# Designing a minibinder against an IS200/IS605 family transposase

The target is an IS200/IS605 family transposase from Bacteroidales.

Target sequence: MSKVNALYHIVFCTKKRKMTIPLEYAEDLYRFIWKEISTTGSHLIRIGGIQNHLHLLIDLHPSVALAELMRNIKGRSSVWMQSDSRFPKFTGWAAEYFASTLSPEAKNAVINYIKEQRTHHLGMHLDKEVEEMYRYAGLHYDPRDMQ

Starting binder: DEEEEEWEAFEEEQNKPMFEFLRRMLRGKVREAKGNPAARAVLIELYRRLLKMFGSPYVKRRIKEIFLQLLREEFGDGEGYPDIRALIEEIEAQ

Here is the predicted structure of the unmutated complex.
């Protein structure tokens, strides 16, 4: 059987880059996209982002056109999110997406970039929360605790 | 079922760096809490806020496991610390 690597780093944003993907429900969106990709025989390797955009790393099945997959991901997720109470501010995705192929040698660097972006974002949010709680409790806050 | 197991495996691999970050940061907070009742109150509130940050049952479960591990390392079963004992019981009841 043929052995194919068709690795893509894909980025797409919410309409006007509005912050409309709540952190609390981001994993529900990730699961939706994971399922859409899996049903084509393609593999989602990593997914991440913040409230207004997504990064995907996928291994695209050789019989699947990228444009068709992206149309289905964006179209179906948009319909679902606009009808779901977890995404009350979401009004759609921007029309454009970015996609770039990458070599197998670059794969781990992109995996780590996506993973580090999520952890960095969480760390920034927690830093603000912990600082507030410490100040209310009269405790000394050391920002190095969150690094 | 099989799909749920596949998704949870993906979720674990996705969130490994976050879980390691939380474990490292929380270990420091748990140690600080032993000698300081105000720091214990902050730790208990931090637990509740972390659980509210994530809708995913899998991520919530992992955060609970991290807290239990760290609380037991520093406090055992919470003898002498009624607030910590109550937290441990709360986490185990969930």
């Amino acid at each position: 059987m043929s052995k194919v690597n068709a690795l893509y780093h894909i980025v797409f944003c919410t309409k006007k880059r509005k912050m409309t993907i709540p952190l609390e429900y981001a994993e529900d969106l990730y699961r939706f996209i994971w399922k859409e990709i899996s049903t084509t025989g393609s593999h989602l390797i990593r997914i991440g982002g913040i409230q207004n955009h997504l990064h995907l790393l996928i291994d695209l099945h050789p019989s699947v056109a990228l444009a068709e997959l992206m149309r289905n991901i964006k179209g179906r997720s948009s319909v679902w999110m606009q009808s779901d109470s977890r995404f009350p501010k979401f009004t759609g995705w921007a029309a454009e997406y970015f996609a770039s192929t990458l070599s197998p040698e670059a794969k781990n660097a992109v995996i780590n970039y996506i993973k580090e972006q999520r952890t960095h974002h969480l760390g920034m949010h927690l830093d603000k929360e912990v600082e507030e709680m410490y100040r209310y409790a009269g405790l000394h806050y050391d920002p190095r605790d969150m690094q | 079922d099989e799909e749920e197991e596949e998704w949870e495996a993906f979720e674990e691999e996705q969130n490994k760096p976050m879980f390691e970050f939380l474990r490292r940061m929380l270990r420091g907070k748990v140690r600080e809490a032993k000698g300081n009742p105000a720091a214990r109150a902050v730790l208990i509130e931090l637990y509740r806020r972390l659980l509210k940050m994530f809708g995913s049952p899998y991520v919530k479960r992992r955060i609970k496991e991290i807290f239990l591990q760290l609380l037991r390392e520093e406090f055992g079963d919470g003898e002498g610390y009624p607030d910590i004992r109550a937290l441990i019981e709360e986490i185990e009841a969930q």

All structures and binding changes here are computational predictions, not experimental observations.

## Helix 2, its loop and the edges of helix 1

With p.Glu45Phe + p.Lys52Tyr + p.Phe54Asn, predicted engagement is worse than for the starting baseline. Binder Phe45 keeps its contact with target Met133 and adds Glu129, while Tyr52 remains peripheral. Binder Asn54 trades packing against target Leu122 for a hydrogen bond to Arg118. Losing that hydrophobic cover may be the cost, though the binder's grip on target Tyr134 also loosens.

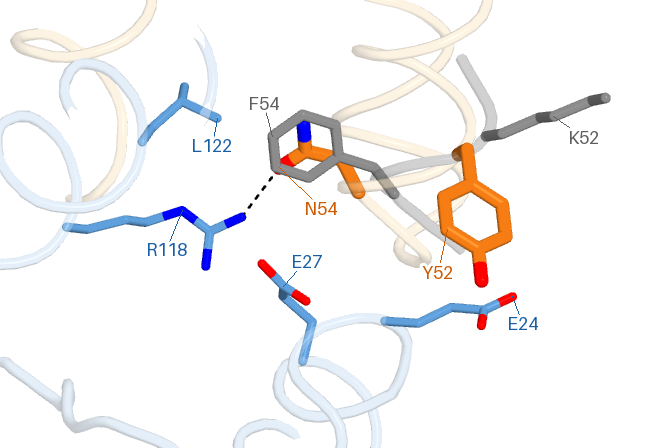
Binder p.Phe54Asn and p.Lys52Tyr near target Glu24, Glu27, Arg118 and Leu122, with old side chains gray, new ones orange and target residues blue. Each close-up shows one of several predicted models, with close polar atoms joined by dashes; the text counts only contacts that most of the models share.

The p.Glu3Gln + p.Glu11Arg + p.Leu46Val candidate seems to do nothing for predicted binding, so the baseline stays. Binder Arg11 turns a like-charge encounter with target Glu27 into a salt bridge. However, Gln3 gives up bridges to target Arg31 and Lys35, and the shorter Val46 loses target Val130. Gains and losses may cancel.

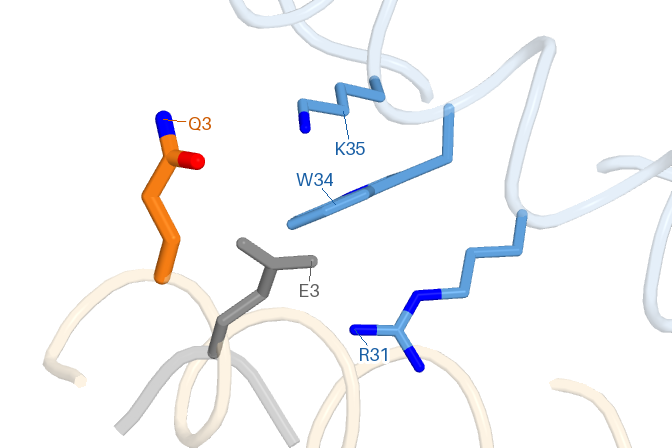
Binder p.Glu3Gln beside target Arg31, Trp34 and Lys35.

If the binder takes on p.Lys29Arg alone, engagement will likely be preserved, and the baseline stands. Arginine keeps lysine's hydrogen bond to target Tyr134 and salt bridge to Asp145. It also reaches the backbone of target Asp145, without evident benefit.

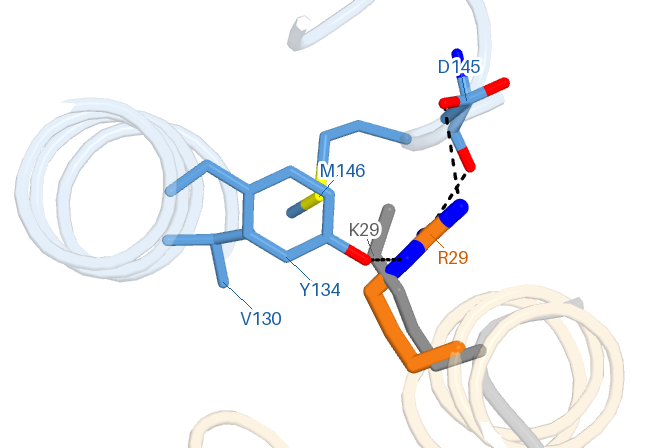
Binder p.Lys29Arg among target Val130, Tyr134, Asp145 and Met146.

With p.Glu6Lys + p.Gln14Glu + p.Arg49Leu, the target is predicted to be engaged about as well as by the baseline, which is retained. Binder Glu14 gains a salt bridge to target Arg46, while Leu49 loses the one to target Glu129 but still touches Met133. Binder position 6 leans on target Trp34 with either charge.

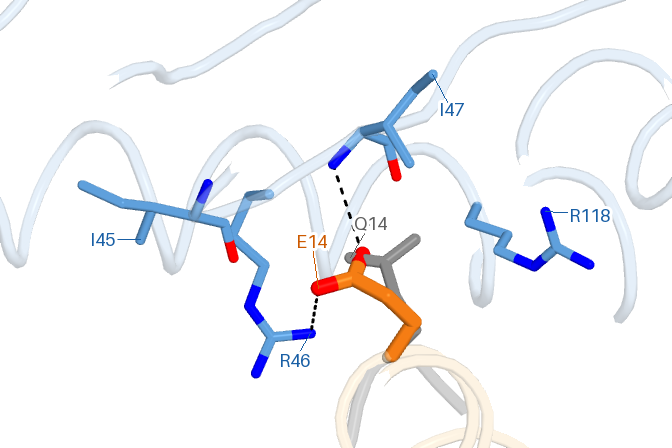
Binder p.Gln14Glu near target Ile45, Arg46, Ile47 and Arg118.

The p.Glu6Ala + p.Lys29Arg + p.Gln69Asp candidate also looks neutral in the model and is set aside. Even alanine at binder position 6 reaches target Trp34, suggesting that a long side chain is unnecessary. Binder Arg29 again pairs with target Asp145, and position 69 lies outside the interface.

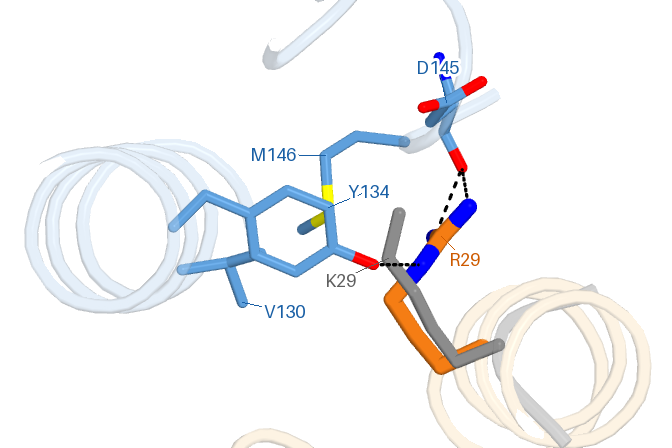
Binder p.Lys29Arg with target Val130, Tyr134, Asp145 and Met146.

If the binder takes on p.Glu11Lys + p.Val42Phe + p.Leu50Ala, engagement will likely be severely impaired. The model cannot place this candidate reliably, so only the baseline's contacts offer clues. There, binder Val42 sits against target Met133 and Tyr134, where phenylalanine may not fit, and Leu50 covers target Leu126, which alanine may not reach. Lysine facing target Glu27 seems a less likely culprit.

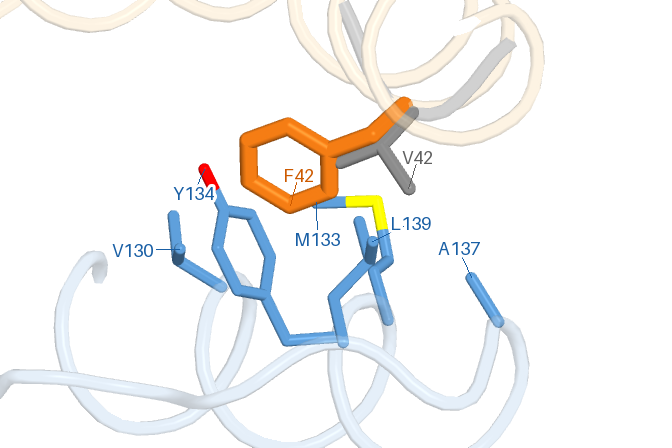
Binder p.Val42Phe, overlaid on the earlier pose, near target Val130, Met133, Tyr134, Ala137 and Leu139.

## Along helix 1

With p.Glu3Arg + p.Phe10Trp + p.Glu13His, predicted engagement falls below the baseline. Binder Arg3 loses the salt bridges to target Arg31 and Lys35, and His13 has only hydrogen bonds to target Arg46 in place of bridges to Arg46 and Lys115. Binder Trp10 hydrogen-bonds to the backbone of target Leu44 but loses Ile45. Removing acids from this positive surface plausibly hurts, though the larger ring could contribute.

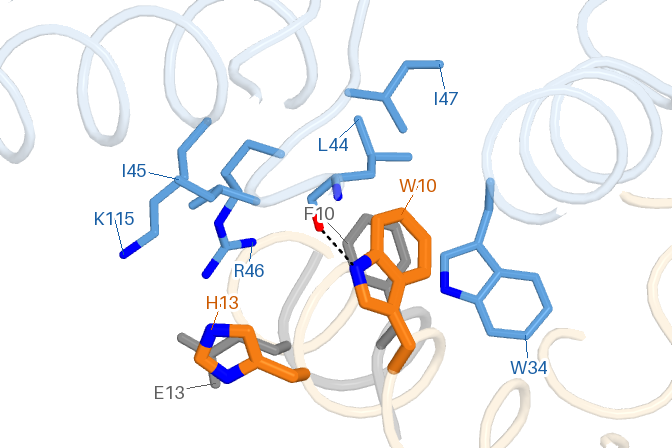
Binder p.Phe10Trp and p.Glu13His near target Trp34, Leu44, Ile45, Arg46, Ile47 and Lys115.

The p.Met25Phe + p.Glu32Ile + p.Glu45Asp candidate seems to leave predicted binding unchanged and is not kept. Binder Phe25 extends beyond target Met146 to Leu126 and Val130, a hydrophobic surface suited to a ring. Ile32 loses the hydrogen bond to target Tyr134, perhaps offsetting that, while Asp45 still touches target Met133.

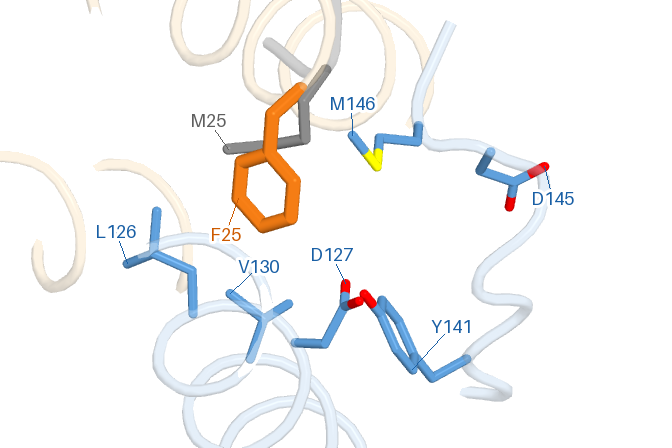
Binder p.Met25Phe among target Leu126, Asp127, Val130, Tyr141, Asp145 and Met146.

If the binder takes on p.Pro17Asp, engagement will likely be enhanced, and this becomes the baseline. Proline only rests against target Lys115, whereas aspartate adds a salt bridge, although binder Glu13 loses its own bridges. This replacement stands alone, so it earns the credit. The reason may be better charge placement, removal of a proline from within a helix, or both.

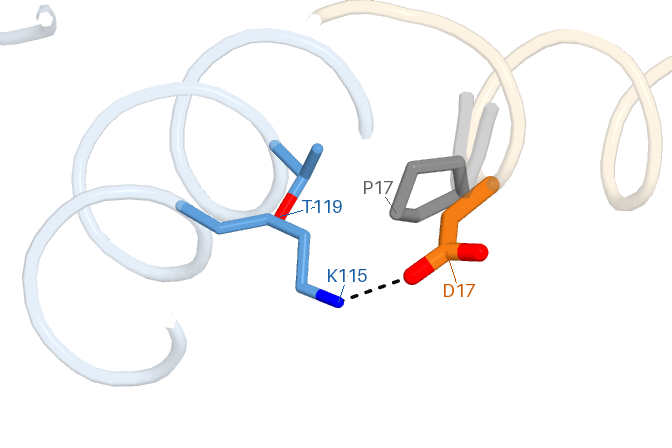
Binder p.Pro17Asp beside target Lys115 and Thr119.

With p.Met25Phe + p.Lys29Arg + p.Val59Ile added, the target is predicted to be engaged better, and all three carry forward. Binder Phe25 leaves target Met146 for Leu126 and Val130, and Arg29 leaves target Tyr134 and Asp145 for Val130 and Tyr141. Ile59 makes fuller contact with target Glu27. Broader packing may explain the gain, but no single replacement can claim it: Phe25 and Arg29 each appear in earlier neutral candidates.

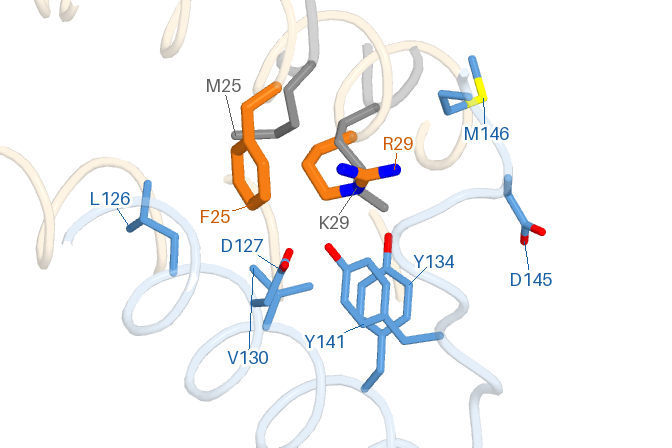
Binder p.Lys29Arg and p.Met25Phe among target Leu126, Asp127, Val130, Tyr134, Tyr141, Asp145 and Met146.

## The rim and the hydrophobic centre

The p.Gly28Ala + p.Ala38Gly + p.Gly55Ser candidate makes no clear predicted difference, so the baseline holds. Binder Ala28 gains contact with target Met146 as Gly38 largely releases target Leu139. Ser55 retains the backbone hydrogen bond to target Glu24 and adds one to Asp28. Such rim bonds compete with water, which may limit their value.

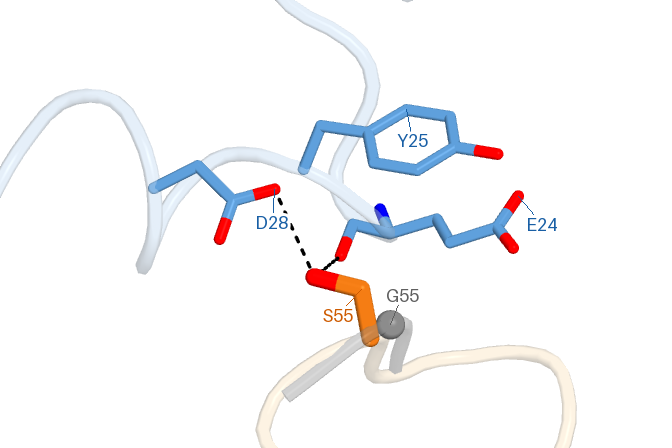
Binder p.Gly55Ser near target Glu24, Tyr25 and Asp28.

If the binder takes on p.Glu4Gln + p.Gly28Ala + p.Leu50Asn, engagement will likely be impaired. Binder Gln4 reduces the salt bridge with target Arg31 to a hydrogen bond, and polar Asn50 only grazes target Leu126. Either could matter. Ala28 is hardly in contact here and is tolerated in the previous candidate.

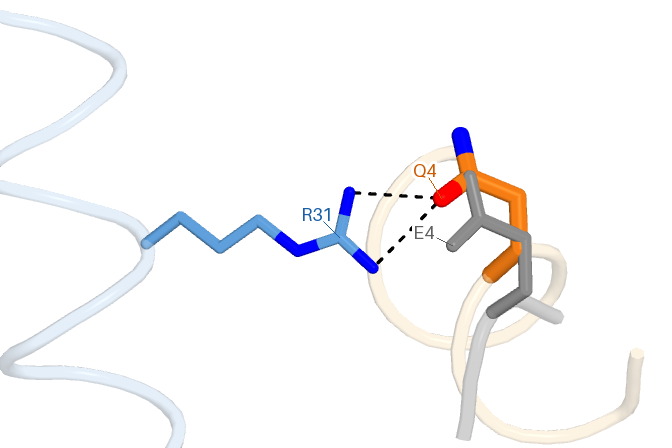
Binder p.Glu4Gln beside target Arg31.

## The charged face of helix 1

With p.Ala9Glu + p.Glu11Arg + p.Lys16Glu, predicted engagement beats the baseline, and the set is adopted. Binder Arg11 replaces repulsion from target Glu27 with a salt bridge, Trp7 also reaches that glutamate, and Asp17 switches its bridge from target Lys115 to Arg46. Binder Glu9 and Glu16 make no lasting target contact but could affect overall charge or helix stability. Arg11 is the most visible explanation, though it is never tested alone and its earlier combination is neutral.

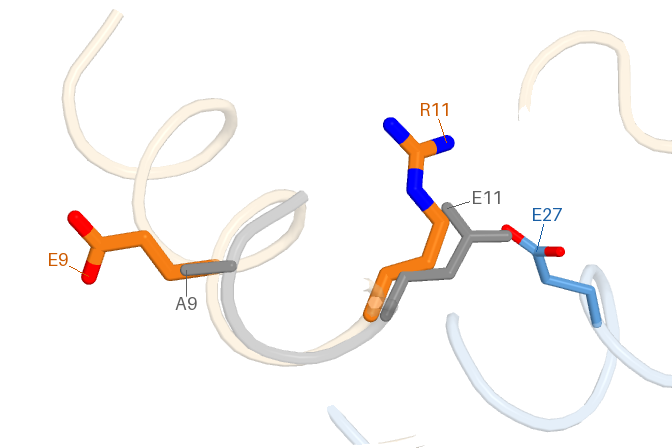
Binder p.Glu11Arg and p.Ala9Glu, shown with target Glu27.

The p.Arg11Ser + p.Arg24Lys + p.Ile59Arg candidate seems to hurt predicted binding badly, yielding no trustworthy arrangement. Serine cannot keep the salt bridge to target Glu27, and binder Arg59 would bring positive charge near target Arg118. Binder position 24 has no stable contact in the baseline. The contacts cannot settle the cause.

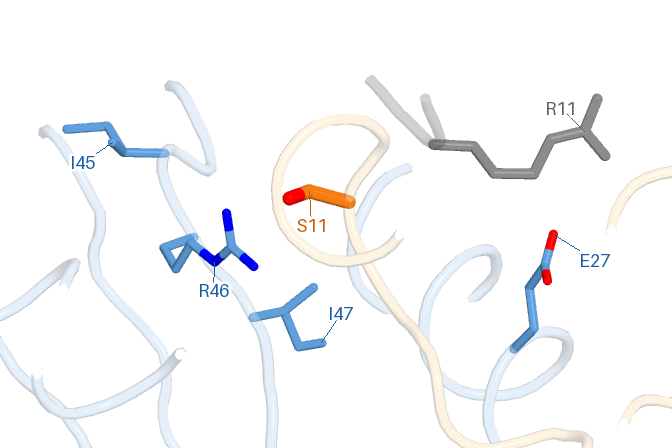
Binder p.Arg11Ser, overlaid on the earlier pose, near target Glu27, Ile45, Arg46 and Ile47.

If the binder takes on p.Phe10Leu + p.Asp17Asn + p.Leu22Lys, engagement will likely be greatly impaired. The binder shifts position, and Leu10 only brushes target Trp34 and Leu44, which phenylalanine covers along with Ile47. Binder Asn17 hydrogen-bonds to target Arg46 and Lys115 without a salt bridge, while Lys22 abandons target Leu122 for Glu116 and Thr119. The new polar contacts apparently cannot compensate for the lost packing and charge pairing.

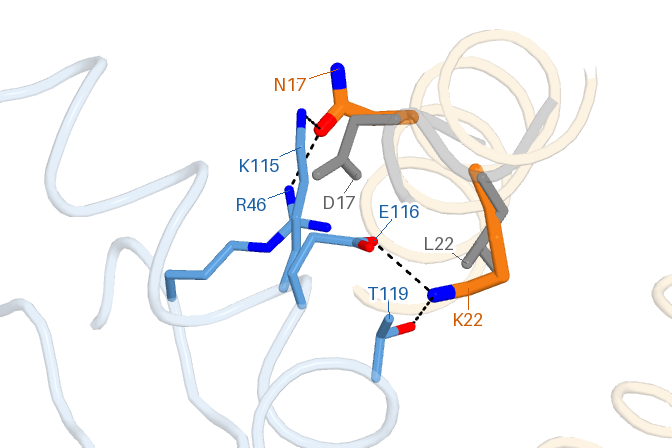
Binder p.Asp17Asn and p.Leu22Lys near target Arg46, Lys115, Glu116 and Thr119, with the old binder overlaid on the new pose.

## What the target wants

The best design carries p.Ala9Glu + p.Glu11Arg + p.Lys16Glu + p.Pro17Asp + p.Met25Phe + p.Lys29Arg + p.Val59Ile. It is predicted to bind far better than the start, with a confidently modelled interface.

Final binder: DEEEEEWEEFREEQNEDMFEFLRRFLRGRVREAKGNPAARAVLIELYRRLLKMFGSPYIKRRIKEIFLQLLREEFGDGEGYPDIRALIEEIEAQ

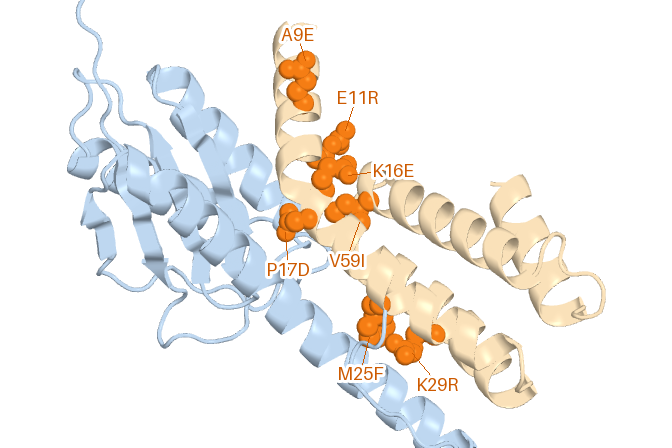
The final complex, with the target pale blue, the binder pale orange and side chains that differ from the start as orange spheres.

The predictions favor hydrophobic cover on two target surfaces. Binder Trp7 and Phe10 occupy the one around target Trp34. Binder Met18, Phe21, Leu22, Phe25, Val42, Leu46 and Leu50 cover the stretch through target Leu122, Leu126, Val130, Met133 and Tyr134.

Around that packing, they favor matched charges: binder acids at 3 and 4 for target Lys35 and Arg31, aspartate at 17 near target Arg46 and Lys115, and probably arginine at 11 for target Glu27. Binder Gln14 supplies hydrogen bonds to the target's strand backbone, while positions 6 and 49 appear tolerant.

The predictions argue against small or polar residues at binder position 50, polar ones at 22 and 54, extra bulk at 42, and replacing Phe10. Each of those warnings comes from combined replacements, so the individual blame remains an inference.